# Mutating a minibinder against a MerR family regulator

The target is a MerR family transcriptional regulator from Burkholderiales.

Target sequence: MSVQITETIWLNNDEVCSLQHVAAVSGLSEADVMDLVETGVLAPVSGESTSSMFYTECIVVARKARRLRDDFELNADGVALVLNLLRRVDALESELLGLRPKHSSRPPLK

Starting binder sequence: SNAEEAARRNRPHPIIGIMTFDVDPDASEKDVNKFVDDVINVYKKYLKKVKIDVSKKPGKIEMEGKFEASDNTADKILADVKKVVAAAN

Computed backbone of the complex, before any changes:
């Protein structure tokens, strides 16, 4: 099988990046990224849109947005709806996994 | 100092890892799935709990994960993924 690495990105999730960087790494235009901000899918670091700085984890969300748009031909509102639902599902699944292996629901070992 | 630098490179921190692969668009599903599994196993070799999101299209594979690792561990993961790529060819 012919296969080649075309992109490798290691991001420090304790850093911030510019709007331009989010757009470049996610494969979205800057306008597309700003649509995600306007719909509440992404939030700038300080809540000040004029700073145009984002936590690097926004890149993961932005790349999901690009795939949803391309795979399902969704408009910006549709992409935002699906991403908000996926974020909610991920949060609920994390809560459930934190509950499943429940040694804390048993008497503590002495 | 070199000792301080080595300690820093061994200190785990939050990482978002993104790898993108071009693949033969006519590759069999079996071969693509084996390659994806082999790459995931590289992550699992170094990380106890990791979820890697995989997106497959004809000709392209995208793999994304959020995990805790040192810079040295991230280097080892990339080096081993390159070996998996070489073996797949």
């Amino acid at each position: 099988m012919s296969v080649q690495i075309t992109e490798t990105i290691w991001l420090n999730n304790d850093e911030v990046c510019s709007l331009q960087h989010v757009a470049a790494v996610s494969g979205l235009s800057e306008a597309d990224v700003m649509d995600l901000v306007e719909t509440g899918v992404l939030a700038p670091v300080s809540g000040e849109s004029t700073s145009s700085m984002f936590y690097t984890e926004c890149i993961v969300v932005a790349r999901k947005a690009r795939r949803l748009r391309d795979d399902f031909e969704l408009n910006a509102d549709g992409v935002a709806l699906v991403l908000n639902l996926l974020r909610r599902v991920d949060a609920l699944e994390s809560e459930l996994l934190g509950l499943r292996p429940k040694h804390s629901s048993r008497p503590p070992l002495k | 100092s070199n000792a301080e630098e080595a300690a820093r490179r061994n200190r785990p921190h939050p990482i978002i890892g993104i790898m993108t692969f071009d693949v033969d668009p006519d590759a069999s599903e079996k071969d693509v799935n084996k390659f994806v599994d082999d790459v995931i196993n590289v992550y699992k070799k170094y990380l106890k709990k990791v979820k890697i999101d995989v997106s497959k299209k004809p000709g392209k594979i995208e793999m994304e994960g959020k995990f805790e690792a040192s810079d040295n561990t991230a280097d080892k993961i990339l080096a081993d993924v390159k070996k998996v790529v070489a073996a797949a060819n």

All structures and binding effects described here are computed predictions, not measurements.

## 1. Asp22Ala

Let's talk about Asp22Ala in the binder's first strand: predicted binding is about the same, so the starting design remains the parent. Alanine gives up the aspartate's contact with target Thr6 but keeps the backbone hydrogen bond to target Gln4. Strands pair through their main chains, which may be why this side chain is dispensable.

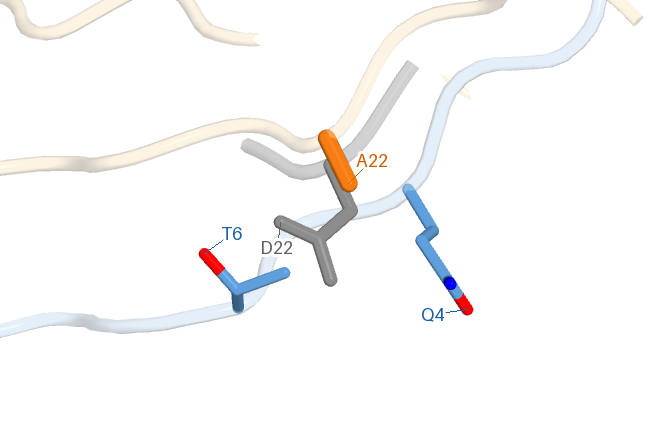
Asp22Ala, with the old side chain in gray, the new one in orange and target Gln4 and Thr6 in blue. Here and below, any dashes link polar atoms that lie close in one sampled model; the discussion ignores those that don't recur across predictions.

## 2. Phe21Val + Phe35Arg + Asn89Met

Predicted affinity for Phe21Val + Phe35Arg + Asn89Met is flat, and the parent stays. Binder Phe21 rests against target Val3, Gln4 and Ile5, which the smaller valine only grazes. In the binder's second helix, Arg35 keeps target Val3 but loses Met1, while terminal Met89 drops a hydrogen bond to the Val3 backbone. New contacts, including binder Ile18 against target Val25 and Ile59, may offset these losses.

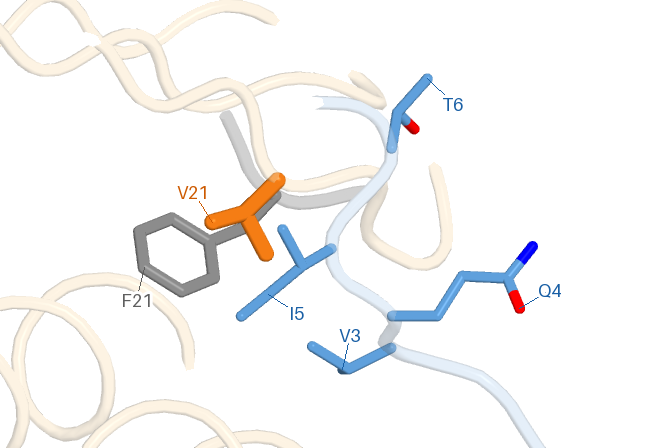
Phe21Val beside target Val3, Gln4, Ile5 and Thr6.

## 3. Ile16Pro + Ile18Val + Asn89Asp

The Ile16Pro + Ile18Val + Asn89Asp variant is dropped, as it is predicted to bind far worse. In the parent, binder Ile16 and Ile18 make backbone hydrogen bonds with target Leu11 and Ile9. The variant cannot be placed reliably on the target, so its contacts are unknown. Proline lacks an amide hydrogen and could break the strand pairing, although its effect is not separated from the other two.

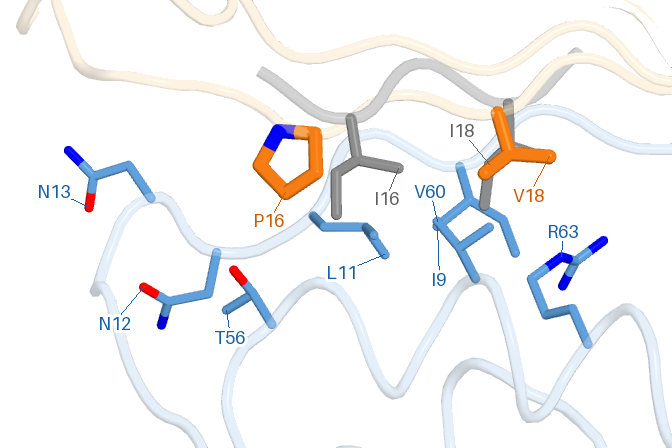
Ile16Pro + Ile18Val among target residues including Ile9, Leu11, Val60 and Arg63.

## 4. Glu64Lys

For binding to the target, Glu64Lys is predicted to be detrimental and is set aside. Glu64, on the binder's third strand, forms salt bridges with target Arg63 and Arg67. Lysine loses both and merely brushes target Val60. The likely problem is that a positive side chain suits this pair of arginines poorly.

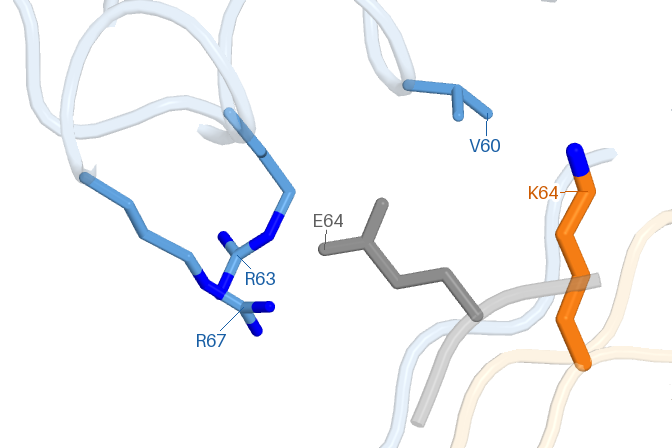
Glu64Lys with target Val60, Arg63 and Arg67.

## 5. Asp22Lys

Consider Asp22Lys: it leaves modelled binding essentially unchanged and is not kept. Like alanine, lysine preserves the backbone bond to target Gln4 and loses the contact with target Thr6. Reversing a charge seems to cost little here, probably because binder Asp22 has no salt bridge to the target.

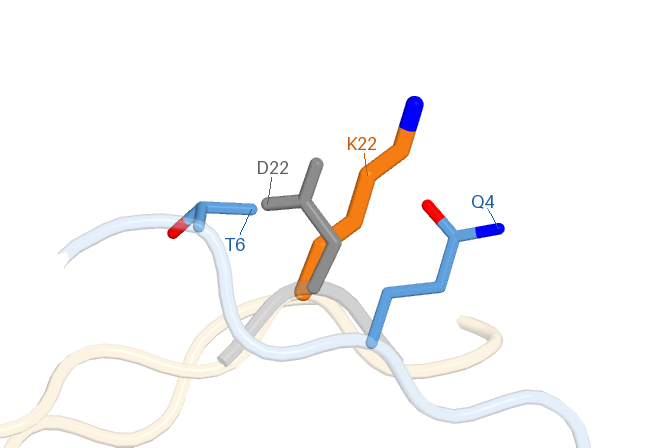
Asp22Lys beside target Gln4 and Thr6.

## 6. Ile15Tyr + Thr20Arg + Asp22Ser

With Ile15Tyr + Thr20Arg + Asp22Ser, all in the first strand, predicted affinity goes down and the parent stands. Binder Tyr15 extends beyond target Trp10 to Leu11 and Asn12, and Ser22 keeps only its backbone bond. Binder Arg20 turns threonine's hydrogen bond with target Glu7 into a salt bridge, but also comes close to target Arg63. Repulsion there may outweigh the added contacts, though no single mutation can be blamed.

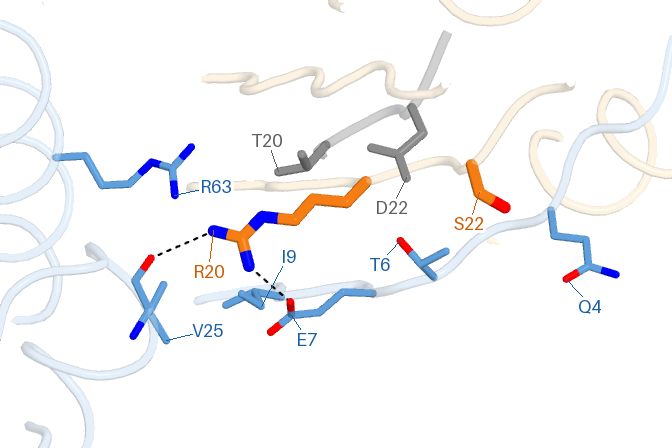
Thr20Arg + Asp22Ser with target residues including Gln4, Thr6, Glu7 and Arg63.

## 7. Ile16Trp + Asp22Asn + Leu78Lys

The Ile16Trp + Asp22Asn + Leu78Lys variant is discarded for weaker predicted binding. Binder Ile16 nestles among target Leu11, Asn13, Thr56, Glu57 and Val60. The tryptophan side chain meets only Val60, suggesting that it is too bulky for the site. Binder Asn22 retains the aspartate's contacts, and Lys78 touches target Trp10 as well as Thr8. Lost packing at position 16 is a plausible but unproven cause.

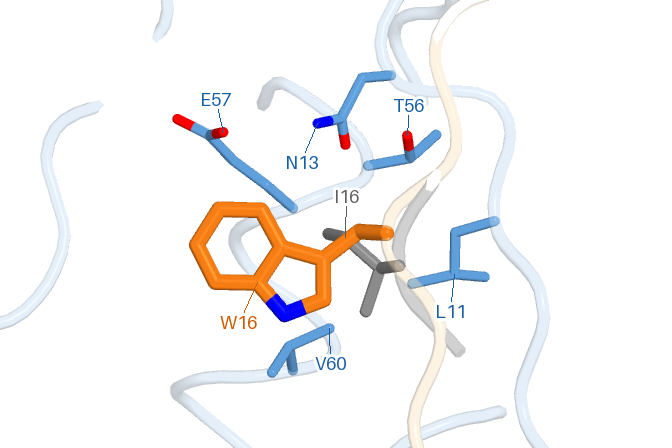
Ile16Trp with target Leu11, Asn13, Thr56, Glu57 and Val60.

## 8. Glu64Asp

For predicted binding, Glu64Asp is beneficial, and this design becomes the parent. Aspartate lies against target Arg63 and forms salt bridges with Arg63 and Arg67, just as glutamate does, so the contacts do not explain the gain. One possibility is that the shorter acid gives up less freedom of movement on binding.

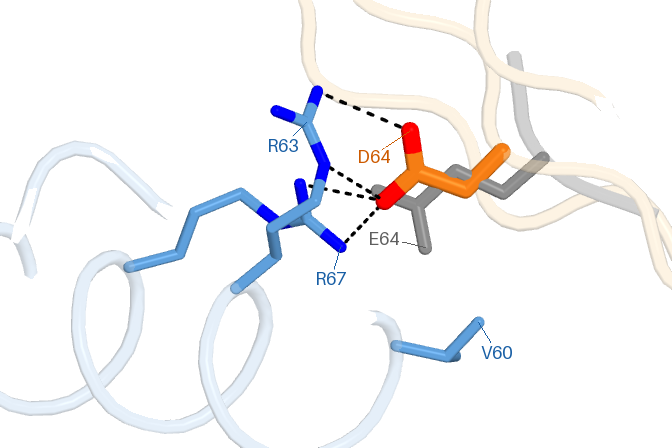
Glu64Asp with target Val60, Arg63 and Arg67.

## 9. Phe21Asn

Let's look at Phe21Asn: it hurts predicted binding, so phenylalanine stays. Asparagine still touches target Val3 and Ile5, but offers these hydrophobic side chains a polar amide. Nearby, binder Ile16 and Met19 lose their packing against target Leu11 and Trp10, respectively. Since valine is tolerated within design 2, nonpolar character may matter more than size at this position.

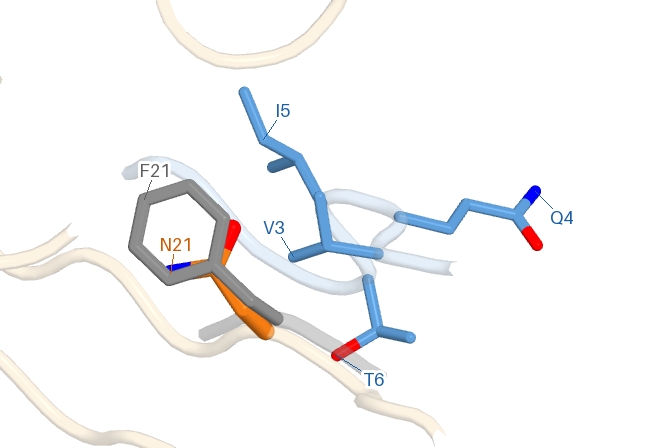
Phe21Asn beside target Val3, Gln4, Ile5 and Thr6.

## 10. Ile16Leu

Computed affinity for Ile16Leu is level with the parent, which is retained. Leucine keeps the backbone bond to target Leu11 and the packing against Leu11 and Val60, while trading target Glu57 for Ile59. An aliphatic side chain of the same size appears to fill this site equally well.

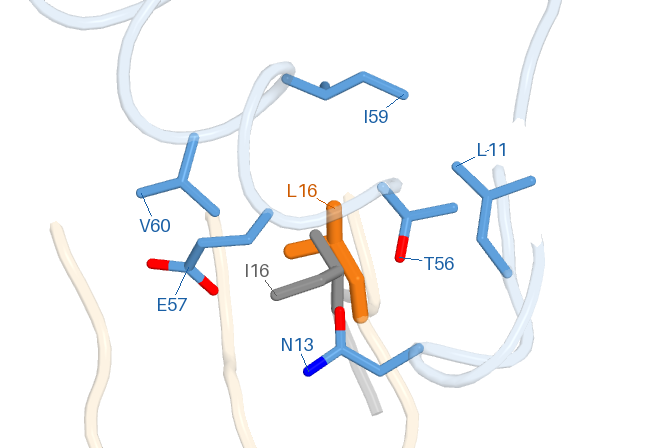
Ile16Leu among target residues including Leu11, Glu57, Ile59 and Val60.

## 11. Ser55Gly

The Ser55Gly variant is a keeper: it is predicted to bind better, and the mutation joins Glu64Asp in the parent. Ser55, on the binder's second strand, sits against target Arg67, which glycine hardly reaches. Binder Lys57 also loses both an unfavorable approach to target Arg66 and a salt bridge with target Asp71. Extra room or reduced repulsion around the arginines might help, but the contacts give no clear answer.

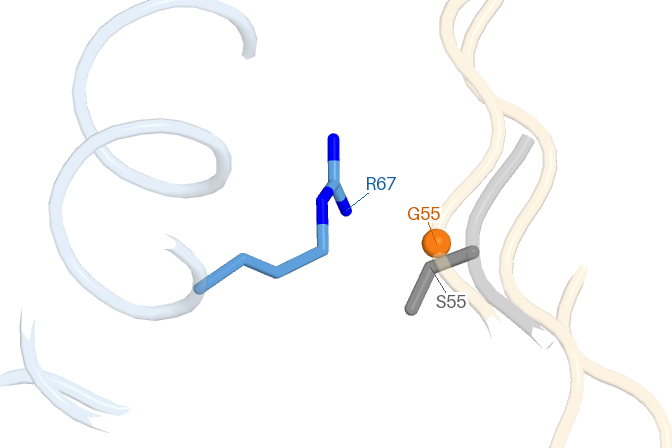
Ser55Gly beside target Arg67.

## 12. Leu78Pro

For modelled binding, Leu78Pro is neutral and is not carried forward. Leucine, in the binder's third helix, contacts target Thr8. Proline meets target Trp10 instead, as binder Ala74 and Ile77 now do. Proline usually strains a helix, so the added packing may be compensating for that cost.

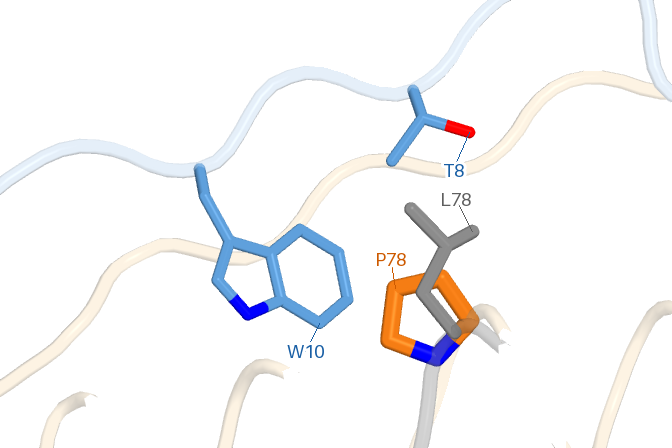
Leu78Pro with target Thr8 and Trp10.

## 13. Glu62Gln

Let's turn to Glu62Gln: it weakens predicted binding and is rejected. From the binder's third strand, Glu62 forms salt bridges with target Arg63, Arg66 and Arg67. Glutamine manages only a hydrogen bond to Arg67. Because the two side chains are nearly identical in shape, the comparison points to the negative charge as the useful feature.

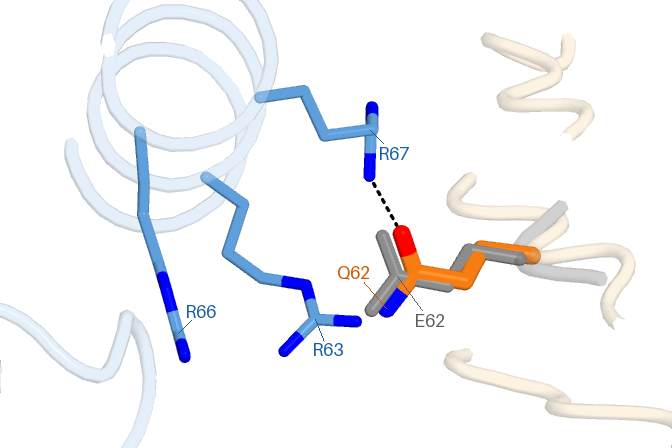
Glu62Gln with target Arg63, Arg66 and Arg67.

## 14. Val23Ala

With Val23Ala, predicted affinity holds steady and the parent is unchanged. Valine, at the end of the binder's first strand, touches target Met1 and Val3, whereas alanine reaches only Val3. Binder Asp31 picks up Met1 and binder Ile16 gains target Thr56, which may make up the difference.

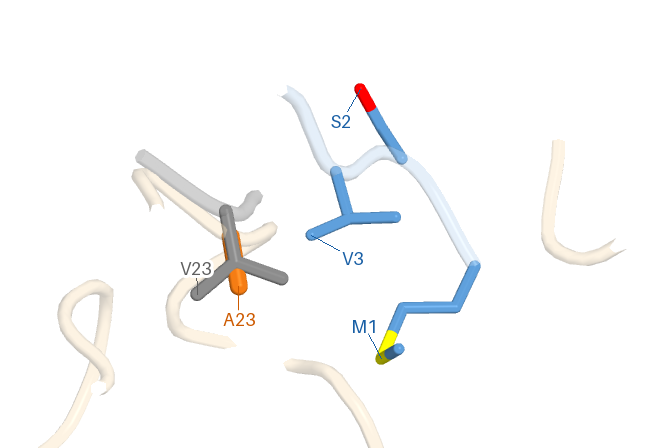
Val23Ala beside target Met1, Ser2 and Val3.

## 15. His13Arg + Asp22Glu + Asn33Asp

The His13Arg + Asp22Glu + Asn33Asp variant brings no clear gain or loss in predicted binding and is not adopted. Binder Arg13 loses histidine's hydrogen bond to target Asn12, and Glu22 keeps the backbone bond to target Gln4 while leaving Thr6. Position 33, in the binder's second helix, has no lasting target contact in either form. The lost contacts appear to be peripheral.

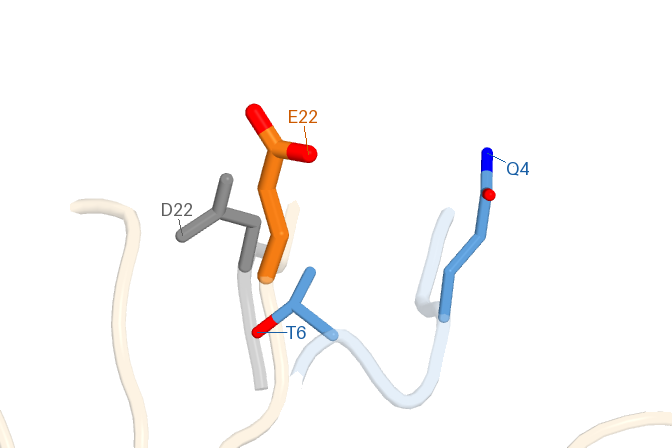
Asp22Glu beside target Gln4 and Thr6.

## 16. Met19Gln

For binding to the target, Met19Gln is predicted to be neutral, so methionine remains. This first-strand side chain switches from target Trp10 to Thr8, where the new amide makes a hydrogen bond. Binder Ala74 gains contact with Trp10, while binder Lys57 approaches the like-charged target Arg66. These changes seem roughly to cancel.

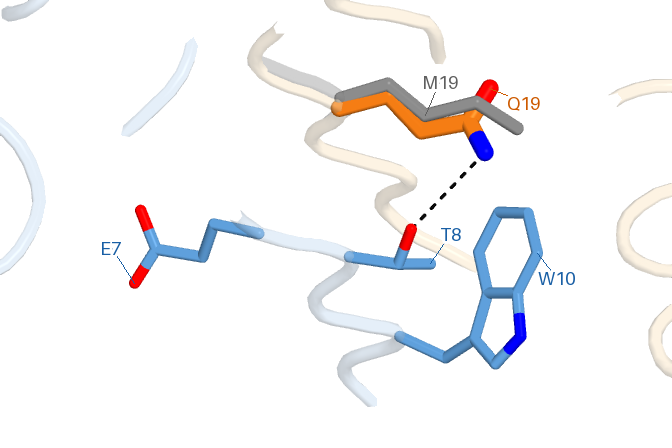
Met19Gln with target Glu7, Thr8 and Trp10.

## 17. Asp22Ala + Ala69Met + Asn89Ser

Let's talk about Asp22Ala + Ala69Met + Asn89Ser: the combination helps predicted binding, and all three are kept. On the binder's third strand, Met69 reaches target Trp10, where alanine has no stable contact. Binder Ala22 keeps its backbone bond to target Gln4, and Ser89 preserves the hydrogen bond to the target's Val3 backbone. Binder Ile16 and Ala74 also gain target Thr56 and Trp10, respectively.

Flexible, nonpolar methionine suits an aromatic ring, and Asp22Ala alone is neutral in design 1. Met69 is therefore a plausible contributor, but no design isolates it.

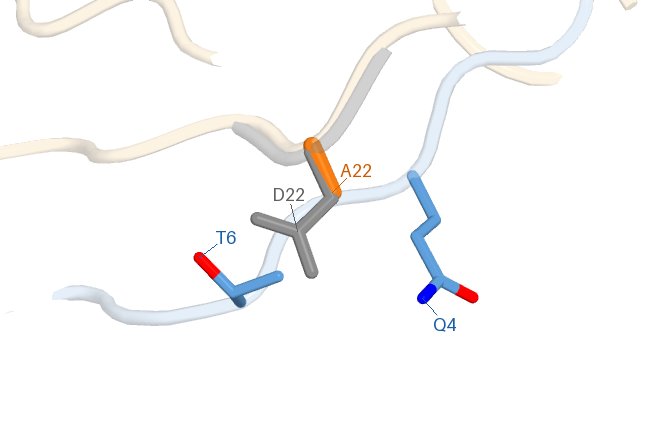
Asp22Ala beside target Gln4 and Thr6.

## What this target wants from a binder

The best design carries Asp22Ala + Ser55Gly + Glu64Asp + Ala69Met + Asn89Ser and is predicted to bind far better than the start.

Final binder sequence: SNAEEAARRNRPHPIIGIMTFAVDPDASEKDVNKFVDDVINVYKKYLKKVKIDVGKKPGKIEMDGKFEMSDNTADKILADVKKVVAAAS

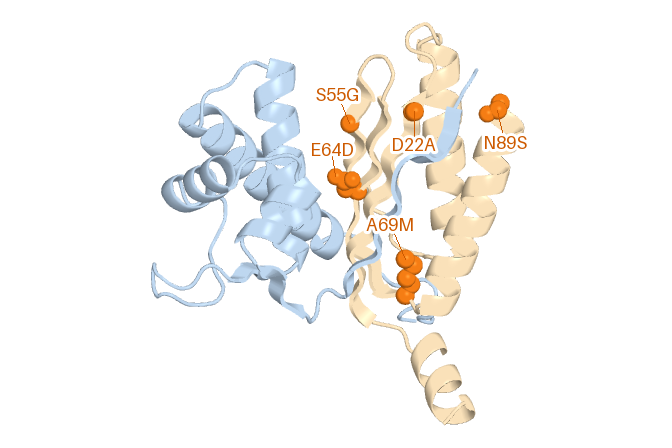
The final complex, with the target in pale blue, the binder in pale orange and side chains that differ from the start as orange spheres.

The predictions favor a binder whose residues 14 to 24 pair, backbone to backbone, with the target's N-terminal stretch. Along this segment they favor isoleucine or leucine at position 16 and a nonpolar residue at 21, facing target Val3 and Ile5. Position 22 accepts varied side chains, and 19 and 23 each tolerate a substitution. Target Trp10 is best surrounded by hydrophobic side chains, here including binder Ile15, Phe67, Met69 and Ala74.

Opposite target Arg63, Arg66 and Arg67, the predictions favor acids at binder positions 62 and 64, with aspartate ahead of glutamate at 64, and glycine over serine at nearby 55.

They argue against neutralizing binder position 62, making 64 positive or putting a polar amide at 21. Proline or tryptophan at 16 and arginine at 20 are also suspect, although each appears only alongside other mutations.